# A minibinder against shikimate kinase

The target was shikimate kinase from Planctomycetia, an enzyme that phosphorylates shikimate on the route to aromatic amino acids. Its binding site comprised an exposed strand, Cys158 to Ala161, neighbouring Trp107, and flanking helices bearing Arg153, Ser176 and Glu180.

Target sequence: MTGGATARPNVIVLVGYRGTGKSTVGRLLAERLGWRFFDTDDHVEAAAGKSIRDIFATDGELAFRERESEALTELCQRGTCVIATGGGAVLREANRELLKSSGFVVWLTATPETVLARLQSDPTTGARRPNLTAVGGEEEVRALIAFRAPLYRATANCAVATDALSPETLTDAILSARAESQSARAS

Starting binder, 65 residues: MKKFRVYIAAKDENGEPVLLMVDYEIDDDKGPRRKSARYRYSDGREEEVDKLSEEDEELLSKIIR

Predicted structure:
Amino acid sequence: MTGGATARPNVIVLVGYRGTGKSTVGRLLAERLGWRFFDTDDHVEAAAGKSIRDIFATDGELAFRERESEALTELCQRGTCVIATGGGAVLREANRELLKSSGFVVWLTATPETVLARLQSDPTTGARRPNLTAVGGEEEVRALIAFRAPLYRATANCAVATDALSPETLTDAILSARAESQSARAS
Amino acid sequence: MKKFRVYIAAKDENGEPVLLMVDYEIDDDKGPRRKSARYRYSDGREEEVDKLSEEDEELLSKIIR
């Protein structure tokens, strides 16, 4: 059994900052494959019985990160599925190692300008979480994208820029990337 | 050392939409080194690319570094 060298064919994981389209692309990808789709933030909220905003307010960020890690562990064990992760899922090393060993990891990227435009046009995309820095707003988006980029890169098998691609084209690119990864390992 | 591919939307020299695929090797000490770049057309044809546009280079630099 070949361990650790390539992504597993039965799990696809999407990582990236909020506003990069992980849930939209993830649902299309799961539909195209006939697989189940999971969003880690939805899983955390369902398990906690309250919103992520409320978890932060009552229990704090550390408690949320612990619940996030628990959700990732459970979802990665479910077998054939697509998982859209929260933007901060890569902050913990244990999460990065789990994702790399569990599936084919795709980093969906977008420029800060694209993310900001998407957050403004769909406030529900940005409303789920409180600001994580004292600065907040646009400066927070730019800083977190820059800070997290090396972590996304270290976790992912490839990156797909979303700035000028439709969800359908993104889905096709991801399927192609996964297929190429599987073919390279068949020898 | 880690192999890493980036996919971005691009256009070829005739203005036709393509998917640009750029392969890197990432060394902990030396940083990323580009190994190849290719276009993929809608019909599945692939073509190696020697020179990227300034716009594509700028986008890649934000992703890789």
């Amino acid at each position: 059994m070949t361990g650790g060298a390539t992504a597993r064919p039965n799990v696809i994981v999407l990582v990236g900052y909020r506003g990069t389209g992980k849930s939209t692309v993830g649902r299309l990808l799961a539909e195209r494959l006939g697989w189940r789709f999971f969003d880690t933030d939805d899983h955390v909220e369902a398990a906690a019985g309250k919103s992520i905003r409320d978890i932060f307010a009552t229990d704090g960020e550390l408690a949320f990160r612990e619940r996030e890690s628990e959700a990732l562990t459970e979802l990665c064990q479910r077998g054939t599925c697509v998982i859209a992760t929260g933007g901060g899922a890569v902050l913990r090393e244990a999460n990065r190692e789990l994702l790399k060993s569990s599936g084919f990891v795709v980093w969906l990227t977008a420029t800060p300008e694209t993310v900001l435009a998407r957050l403004q046009s769909d406030p529900t995309t940005g409303a789920r979480r409180p600001n994580l820095t004292a600065v907040g707003g646009e400066e927070e988006v730019r800083a977190l994208i820059a800070f997290r980029a090396p972590l996304y890169r270290a976790t992912a098998n490839c990156a797909v820029a979303t700035d000028a691609l439709s969800p359908e084209t993104l889905t096709d690119a991801i399927l192609s990337a996964r297929a190429e990864s599987q073919s390279a390992r068949a020898s | 050392m880690k192999k890493f591919r980036v996919y971005i939307a691009a256009k070829d020299e005739n203005g036709e939409p393509v998917l640009l695929m750029v392969d890197y090797e990432i060394d902990d000490d030396k940083g990323p080194r580009r190994k190849s770049a290719r276009y993929r057309y809608s019909d599945g044809r692939e073509e190696e690319v020697d020179k990227l546009s300034e716009e594509d280079e700028e986008l890649l630099s934000k992703i890789i570094r």

The binder's first strand paired with the target's strand through backbone hydrogen bonds. Each mutant was compared with the template, the best design up to that point. Nothing was measured: all structures and binding effects were computed.

## Phe4→Leu and Ala9→Asn

These mutations seemed to leave predicted affinity lower. Phe4 had rested against the target's Arg153 and Ala156 to Ala159. The smaller leucine reached target Trp107 but kept only Ala156 and Cys158, while Asn9 exchanged target Ala164 for Thr169. Binder Lys2 also lost some backbone hydrogen bonding, suggesting a looser fit.

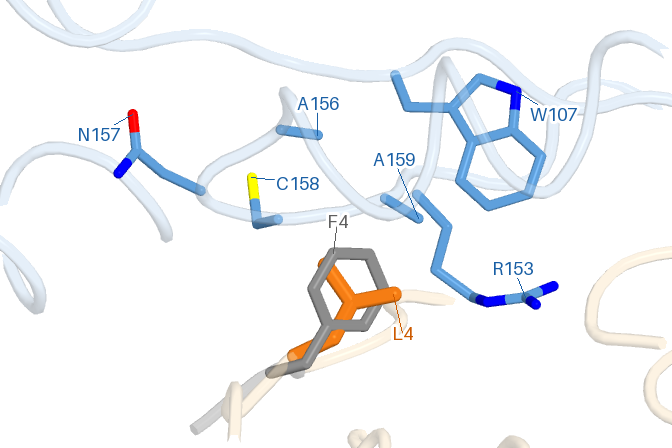
Phe4→Leu near Trp107, Arg153 and Ala156 to Ala159, with the old side chain gray, the new orange and target residues blue. Dashes in these pictures mark polar contacts in a single prediction; a bond that most other predictions lack is treated as absent in the text.

## Phe4→Val, Tyr7→Trp and Ala9→Leu

With these mutations, predicted affinity fell steeply, and no reliable complex emerged. All lay in the pairing strand. Valine shrank one hydrophobic contact, while tryptophan and leucine may have crowded the surfaces at target Val160 and Leu165.

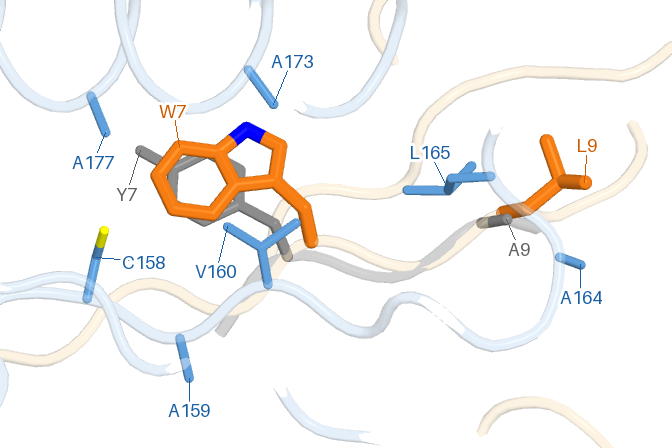
Tyr7→Trp and Ala9→Leu beside target Val160, Ala164, Leu165 and Ala177.

## Phe4→Trp, Ile8→Trp and Glu46→His

The computed outcome was a severe decline, with the binder's placement uncertain. Histidine removed a negative charge near target Glu180, but bulky indoles replaced Phe4 and Ile8, which had touched target Ala161. They may have hindered strand pairing.

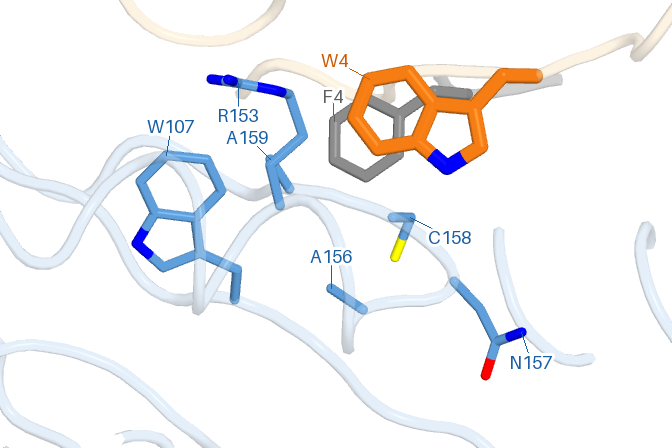
Phe4→Trp beside target Trp107, Arg153 and Cys158.

## Phe4→Asn, Ile26→Glu and Arg40→Trp

This mutant appeared, in the model, to bind far more weakly than the template, and had no dependable orientation. It gave up Phe4's nonpolar ring and Arg40's polar bonds to target Ser176 and Glu180. Ile26 had made no lasting target contact.

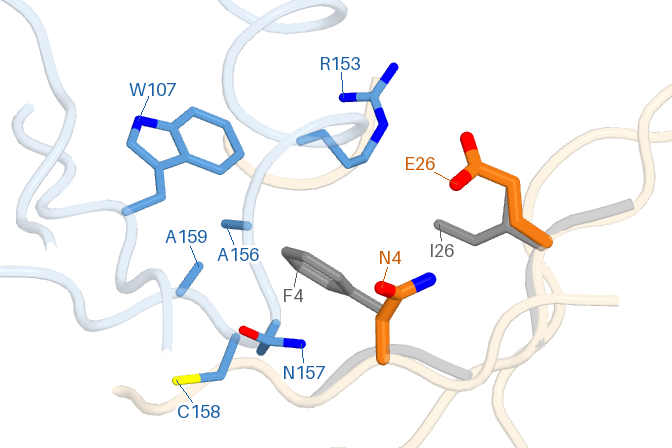
Phe4→Asn and Ile26→Glu, overlaid on the earlier pose, with target Trp107, Arg153 and Cys158.

## Tyr7→Glu and Arg65→Tyr

The predicted change in binding was a large decrease, leaving the complex unresolved. Tyr7 had covered target Cys158, Val160 and Ala177, a nonpolar patch that probably suited a carboxylate poorly. Terminal Arg65 had only grazed target Arg153.

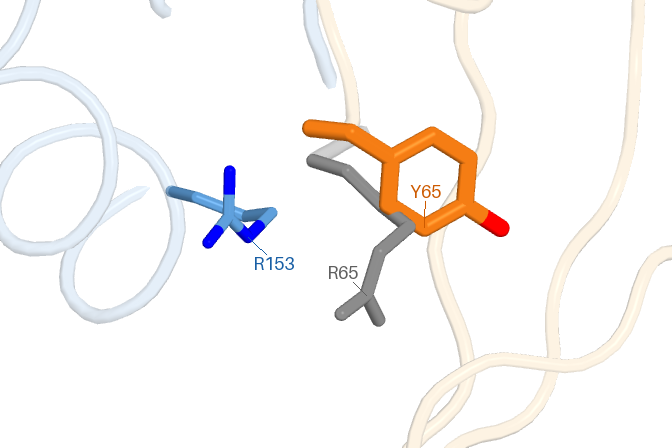
Arg65→Tyr, overlaid on the earlier pose, near target Arg153.

## Phe4→Arg and Ile64→Glu

Computed against the template, this pair was strongly unfavourable and gave no trustworthy binding mode. Arginine put a positive charge where Phe4 had met target Arg153, possibly causing repulsion. Ile64, in the binder's helix, had merely brushed that residue.

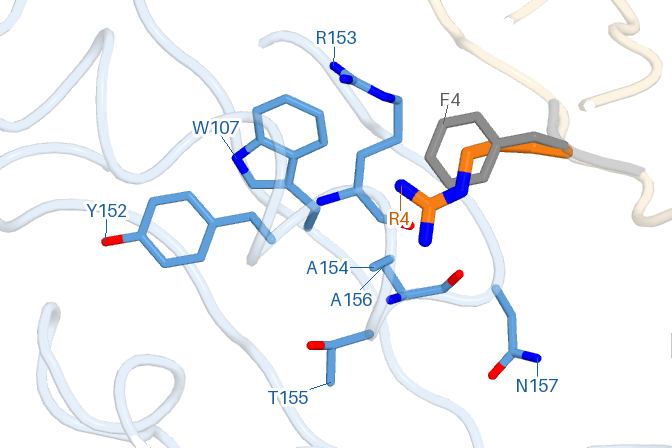
Phe4→Arg, overlaid on the earlier pose, near target Trp107 and Tyr152 to Asn157.

## Arg5→Gln and Arg33→Lys

These mutations seemed to raise predicted affinity. Gln5 kept the backbone bond to target Ala159 and replaced Arg5's salt bridge to Glu180 with a hydrogen bond. Binder Arg38 gained a salt bridge to that glutamate, although acidic Asp23 also came close. Position 33 stayed clear of the target, so the rearrangement around Glu180 was the likelier cause. Both mutations entered the template.

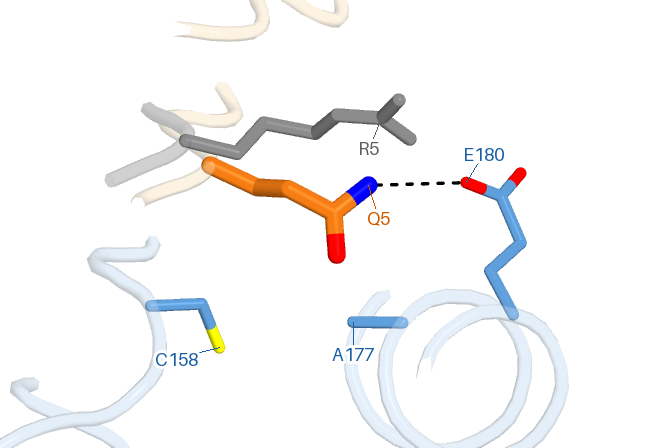
Arg5→Gln beside target Cys158, Ala177 and Glu180.

## Ile8→Leu, Ala9→Arg and Ile64→Tyr

With this set, expected affinity dropped sharply, and the binder could not be placed reliably. Ile8 had touched target Ala161, and Ile64 had made a backbone hydrogen bond with Arg153. Long, charged arginine may have fitted badly where Ala9's methyl group met target Ala164 and Leu165.

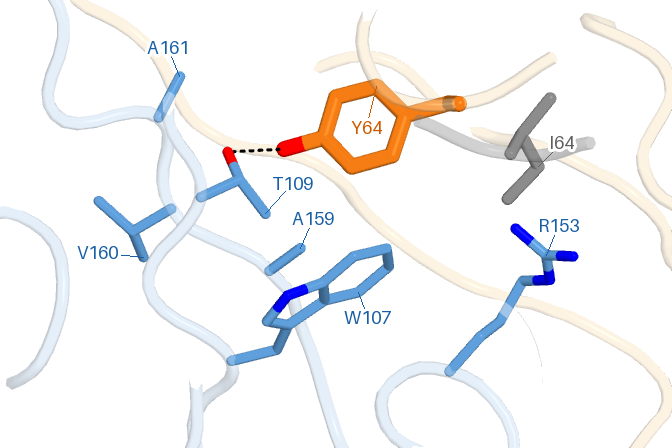
Ile64→Tyr near target Trp107, Thr109 and Arg153.

## Phe4→Lys and Ala9→Val

The modelled result was a large decline, without a convincing complex. Lysine replaced the ring with a flexible cation near target Arg153, and valine added branching against Ala164 and Leu165. Either could have disturbed the strand.

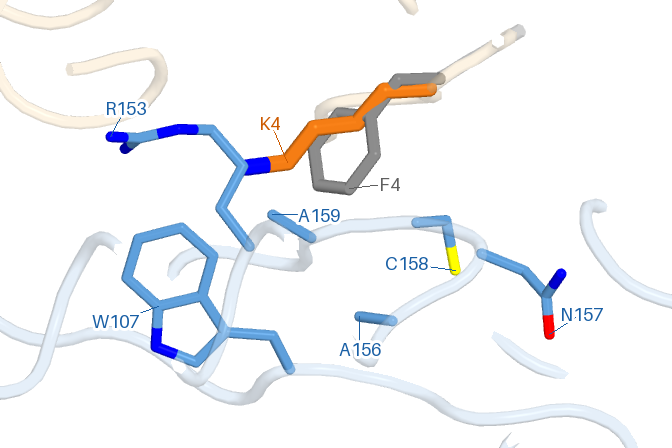
Phe4→Lys, overlaid on the earlier pose, beside target Trp107, Arg153 and Cys158.

## Lys3→Tyr, Arg40→Thr and Leu59→Gly

This mutant was predicted to bind much less strongly than the template. Threonine lost Arg40's hydrogen bond to target Ser176, presumably for lack of reach. Glycine lost a faint contact with target Thr111 and may have destabilised the binder's helix. Tyr3, like lysine, only skimmed target Asn157.

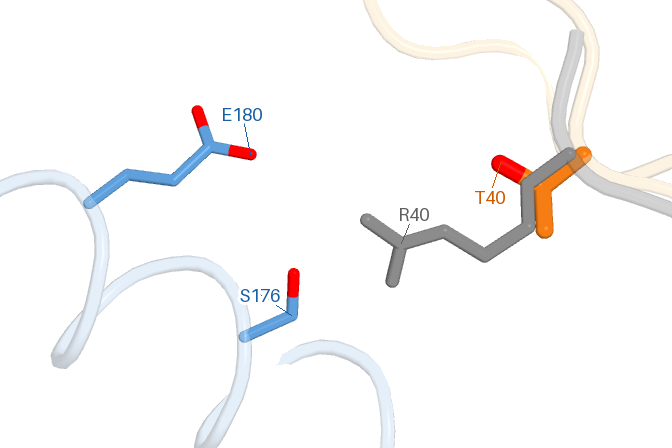
Arg40→Thr opposite target Ser176 and Glu180.

## Lys2→Arg, Ile8→Met and Arg65→Gln

The predicted change in binding was an increase, for which the contacts offered no clear explanation. Arg2 still bonded to the backbone of target Arg153 and Ala156, but not Ala154. Met8 lightly touched target Ala161 and Leu165. Gln65 kept its backbone bond with Arg153 while removing a positive side chain nearby, which perhaps helped. All three were carried forward.

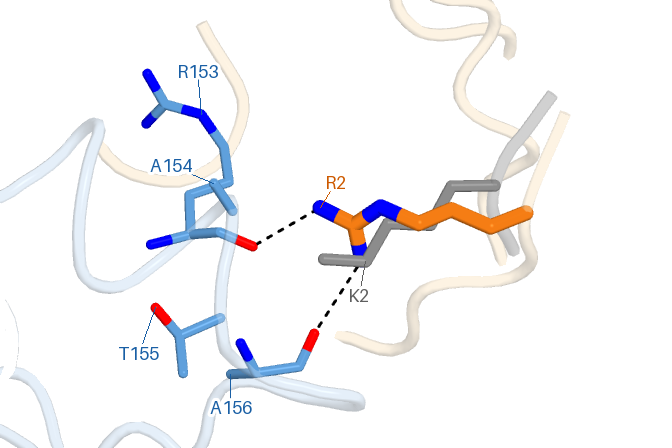
Lys2→Arg beside target Arg153 to Ala156.

## Phe4→Ile and Ala9→Arg

Computed against the template, these mutations were markedly detrimental. Isoleucine retained only target Arg153 and Cys158 from the ring's broad footprint, and Arg9 kept Leu165 but lost Ala164. A new contact between binder Ile26 and target Arg153 apparently did not compensate.

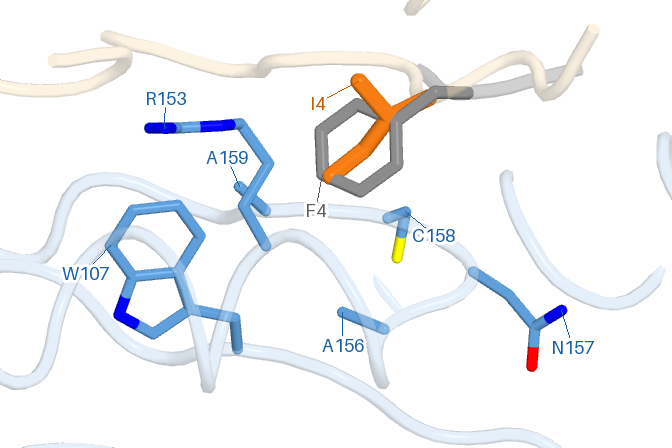
Phe4→Ile beside target Arg153 and Ala156 to Ala159.

## Tyr7→Leu, Leu19→Val and Ile64→Arg

These mutations appeared to lower predicted affinity. Leu7 preserved strand pairing and contact with target Val160 and Ala173, but no longer reached Ala177, suggesting incomplete coverage. Val19 settled against target Leu165. Arg64 kept the backbone bond with target Arg153 but brought a like charge near it.

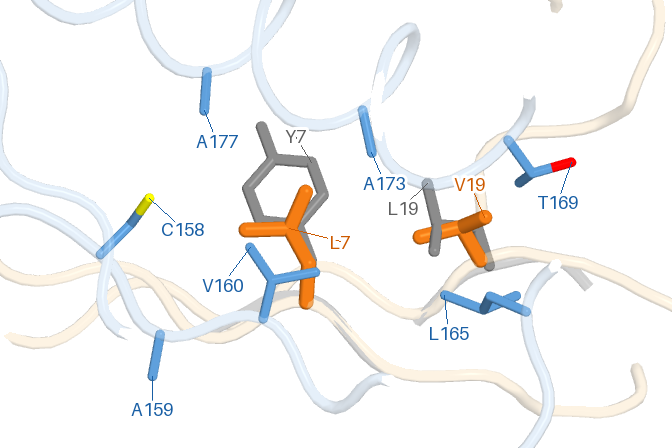
Tyr7→Leu and Leu19→Val near target Val160, Leu165, Ala173 and Ala177.

## Met8→Val, Glu16→Lys and Asp50→Val

With these mutations, predicted affinity stayed about where it was, and the template was retained. Valine sat against target Ala161, which methionine had only brushed. Positions 16 and 50 made no persistent target contact before or after, consistent with their apparent tolerance.

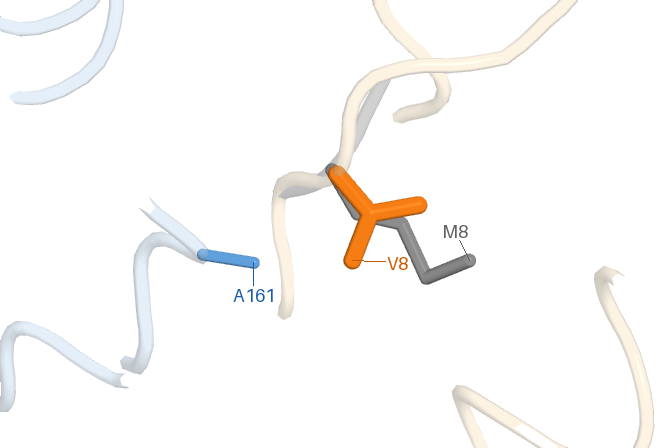
Met8→Val beside target Ala161.

## Arg2→Asp, Lys3→Tyr and Val6→Met

The computed outcome was a decline. Aspartate lost Arg2's hydrogen bonds to the backbone of target Arg153 and Ala156, plausibly because a carboxylate cannot donate to carbonyl oxygens. Tyr3 remained peripheral, and Met6's added contact with target Ala159 and Ala161 seemingly fell short of compensating.

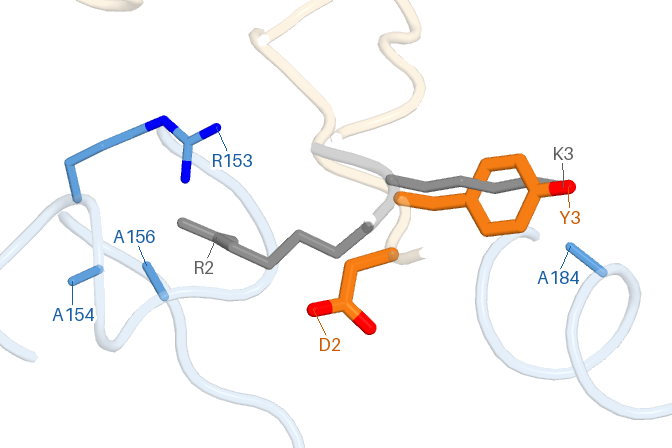
Arg2→Asp and Lys3→Tyr near target Arg153, Ala154, Ala156 and Ala184.

## Tyr7→Asn, Arg38→Lys and Arg40→Tyr

This mutant was expected to bind far less strongly than the template. Asn7 maintained strand pairing but lost target Ala177. Lys38 did not reproduce the salt bridge to target Glu180, nor Tyr40 the hydrogen bond to Ser176. Together, these losses probably loosened the hold on that target helix.

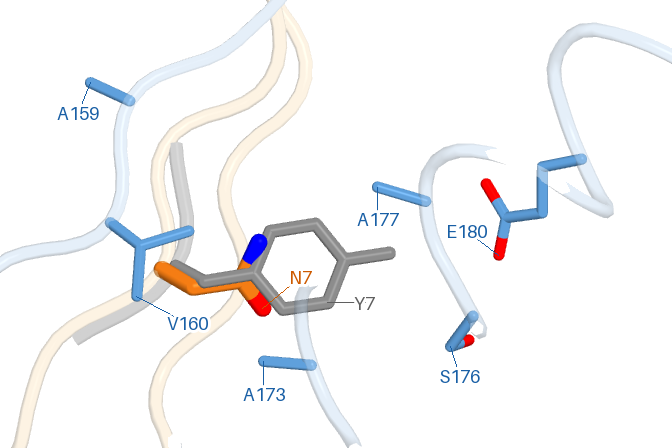
Tyr7→Asn near target Val160, Ala173 and Ala177.

## What the target favoured

The best design carried Lys2→Arg, Arg5→Gln, Ile8→Met, Arg33→Lys and Arg65→Gln. Its predicted binding was far better than the starting binder's, and its interface was modelled with confidence.

Final sequence: MRKFQVYMAAKDENGEPVLLMVDYEIDDDKGPKRKSARYRYSDGREEEVDKLSEEDEELLSKIIQ

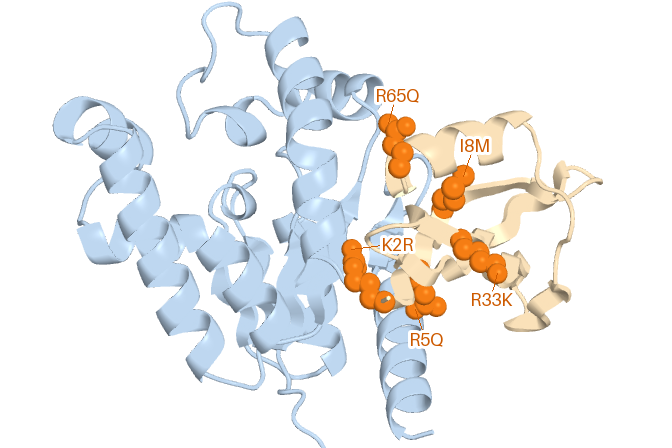
The final complex, with the target pale blue, the binder pale orange and changed side chains as orange spheres.

Because mutations came in groups, individual preferences remained inferences. The predictions favoured a binder strand paired with target Asn157, Ala159 and Ala161. It carried phenylalanine at position 4 across Arg153 and Cys158, tyrosine at 7 over Val160, Ala173 and Ala177, and small alanine at 9 against Ala164 and Leu165. Position 8 accepted isoleucine, methionine or valine.

Around this core, the predictions favoured a long hydrogen-bond donor at binder position 2, glutamine at 5 and arginine at 38 facing target Glu180, and arginine at 40 reaching Ser176. Binder Ile63 rested on target Trp107, while the backbone of the binder's last residues engaged Arg153. The changes to avoid, on these predictions, were replacing either aromatic anchor, enlarging Ala9, making position 2 acidic and removing Arg40.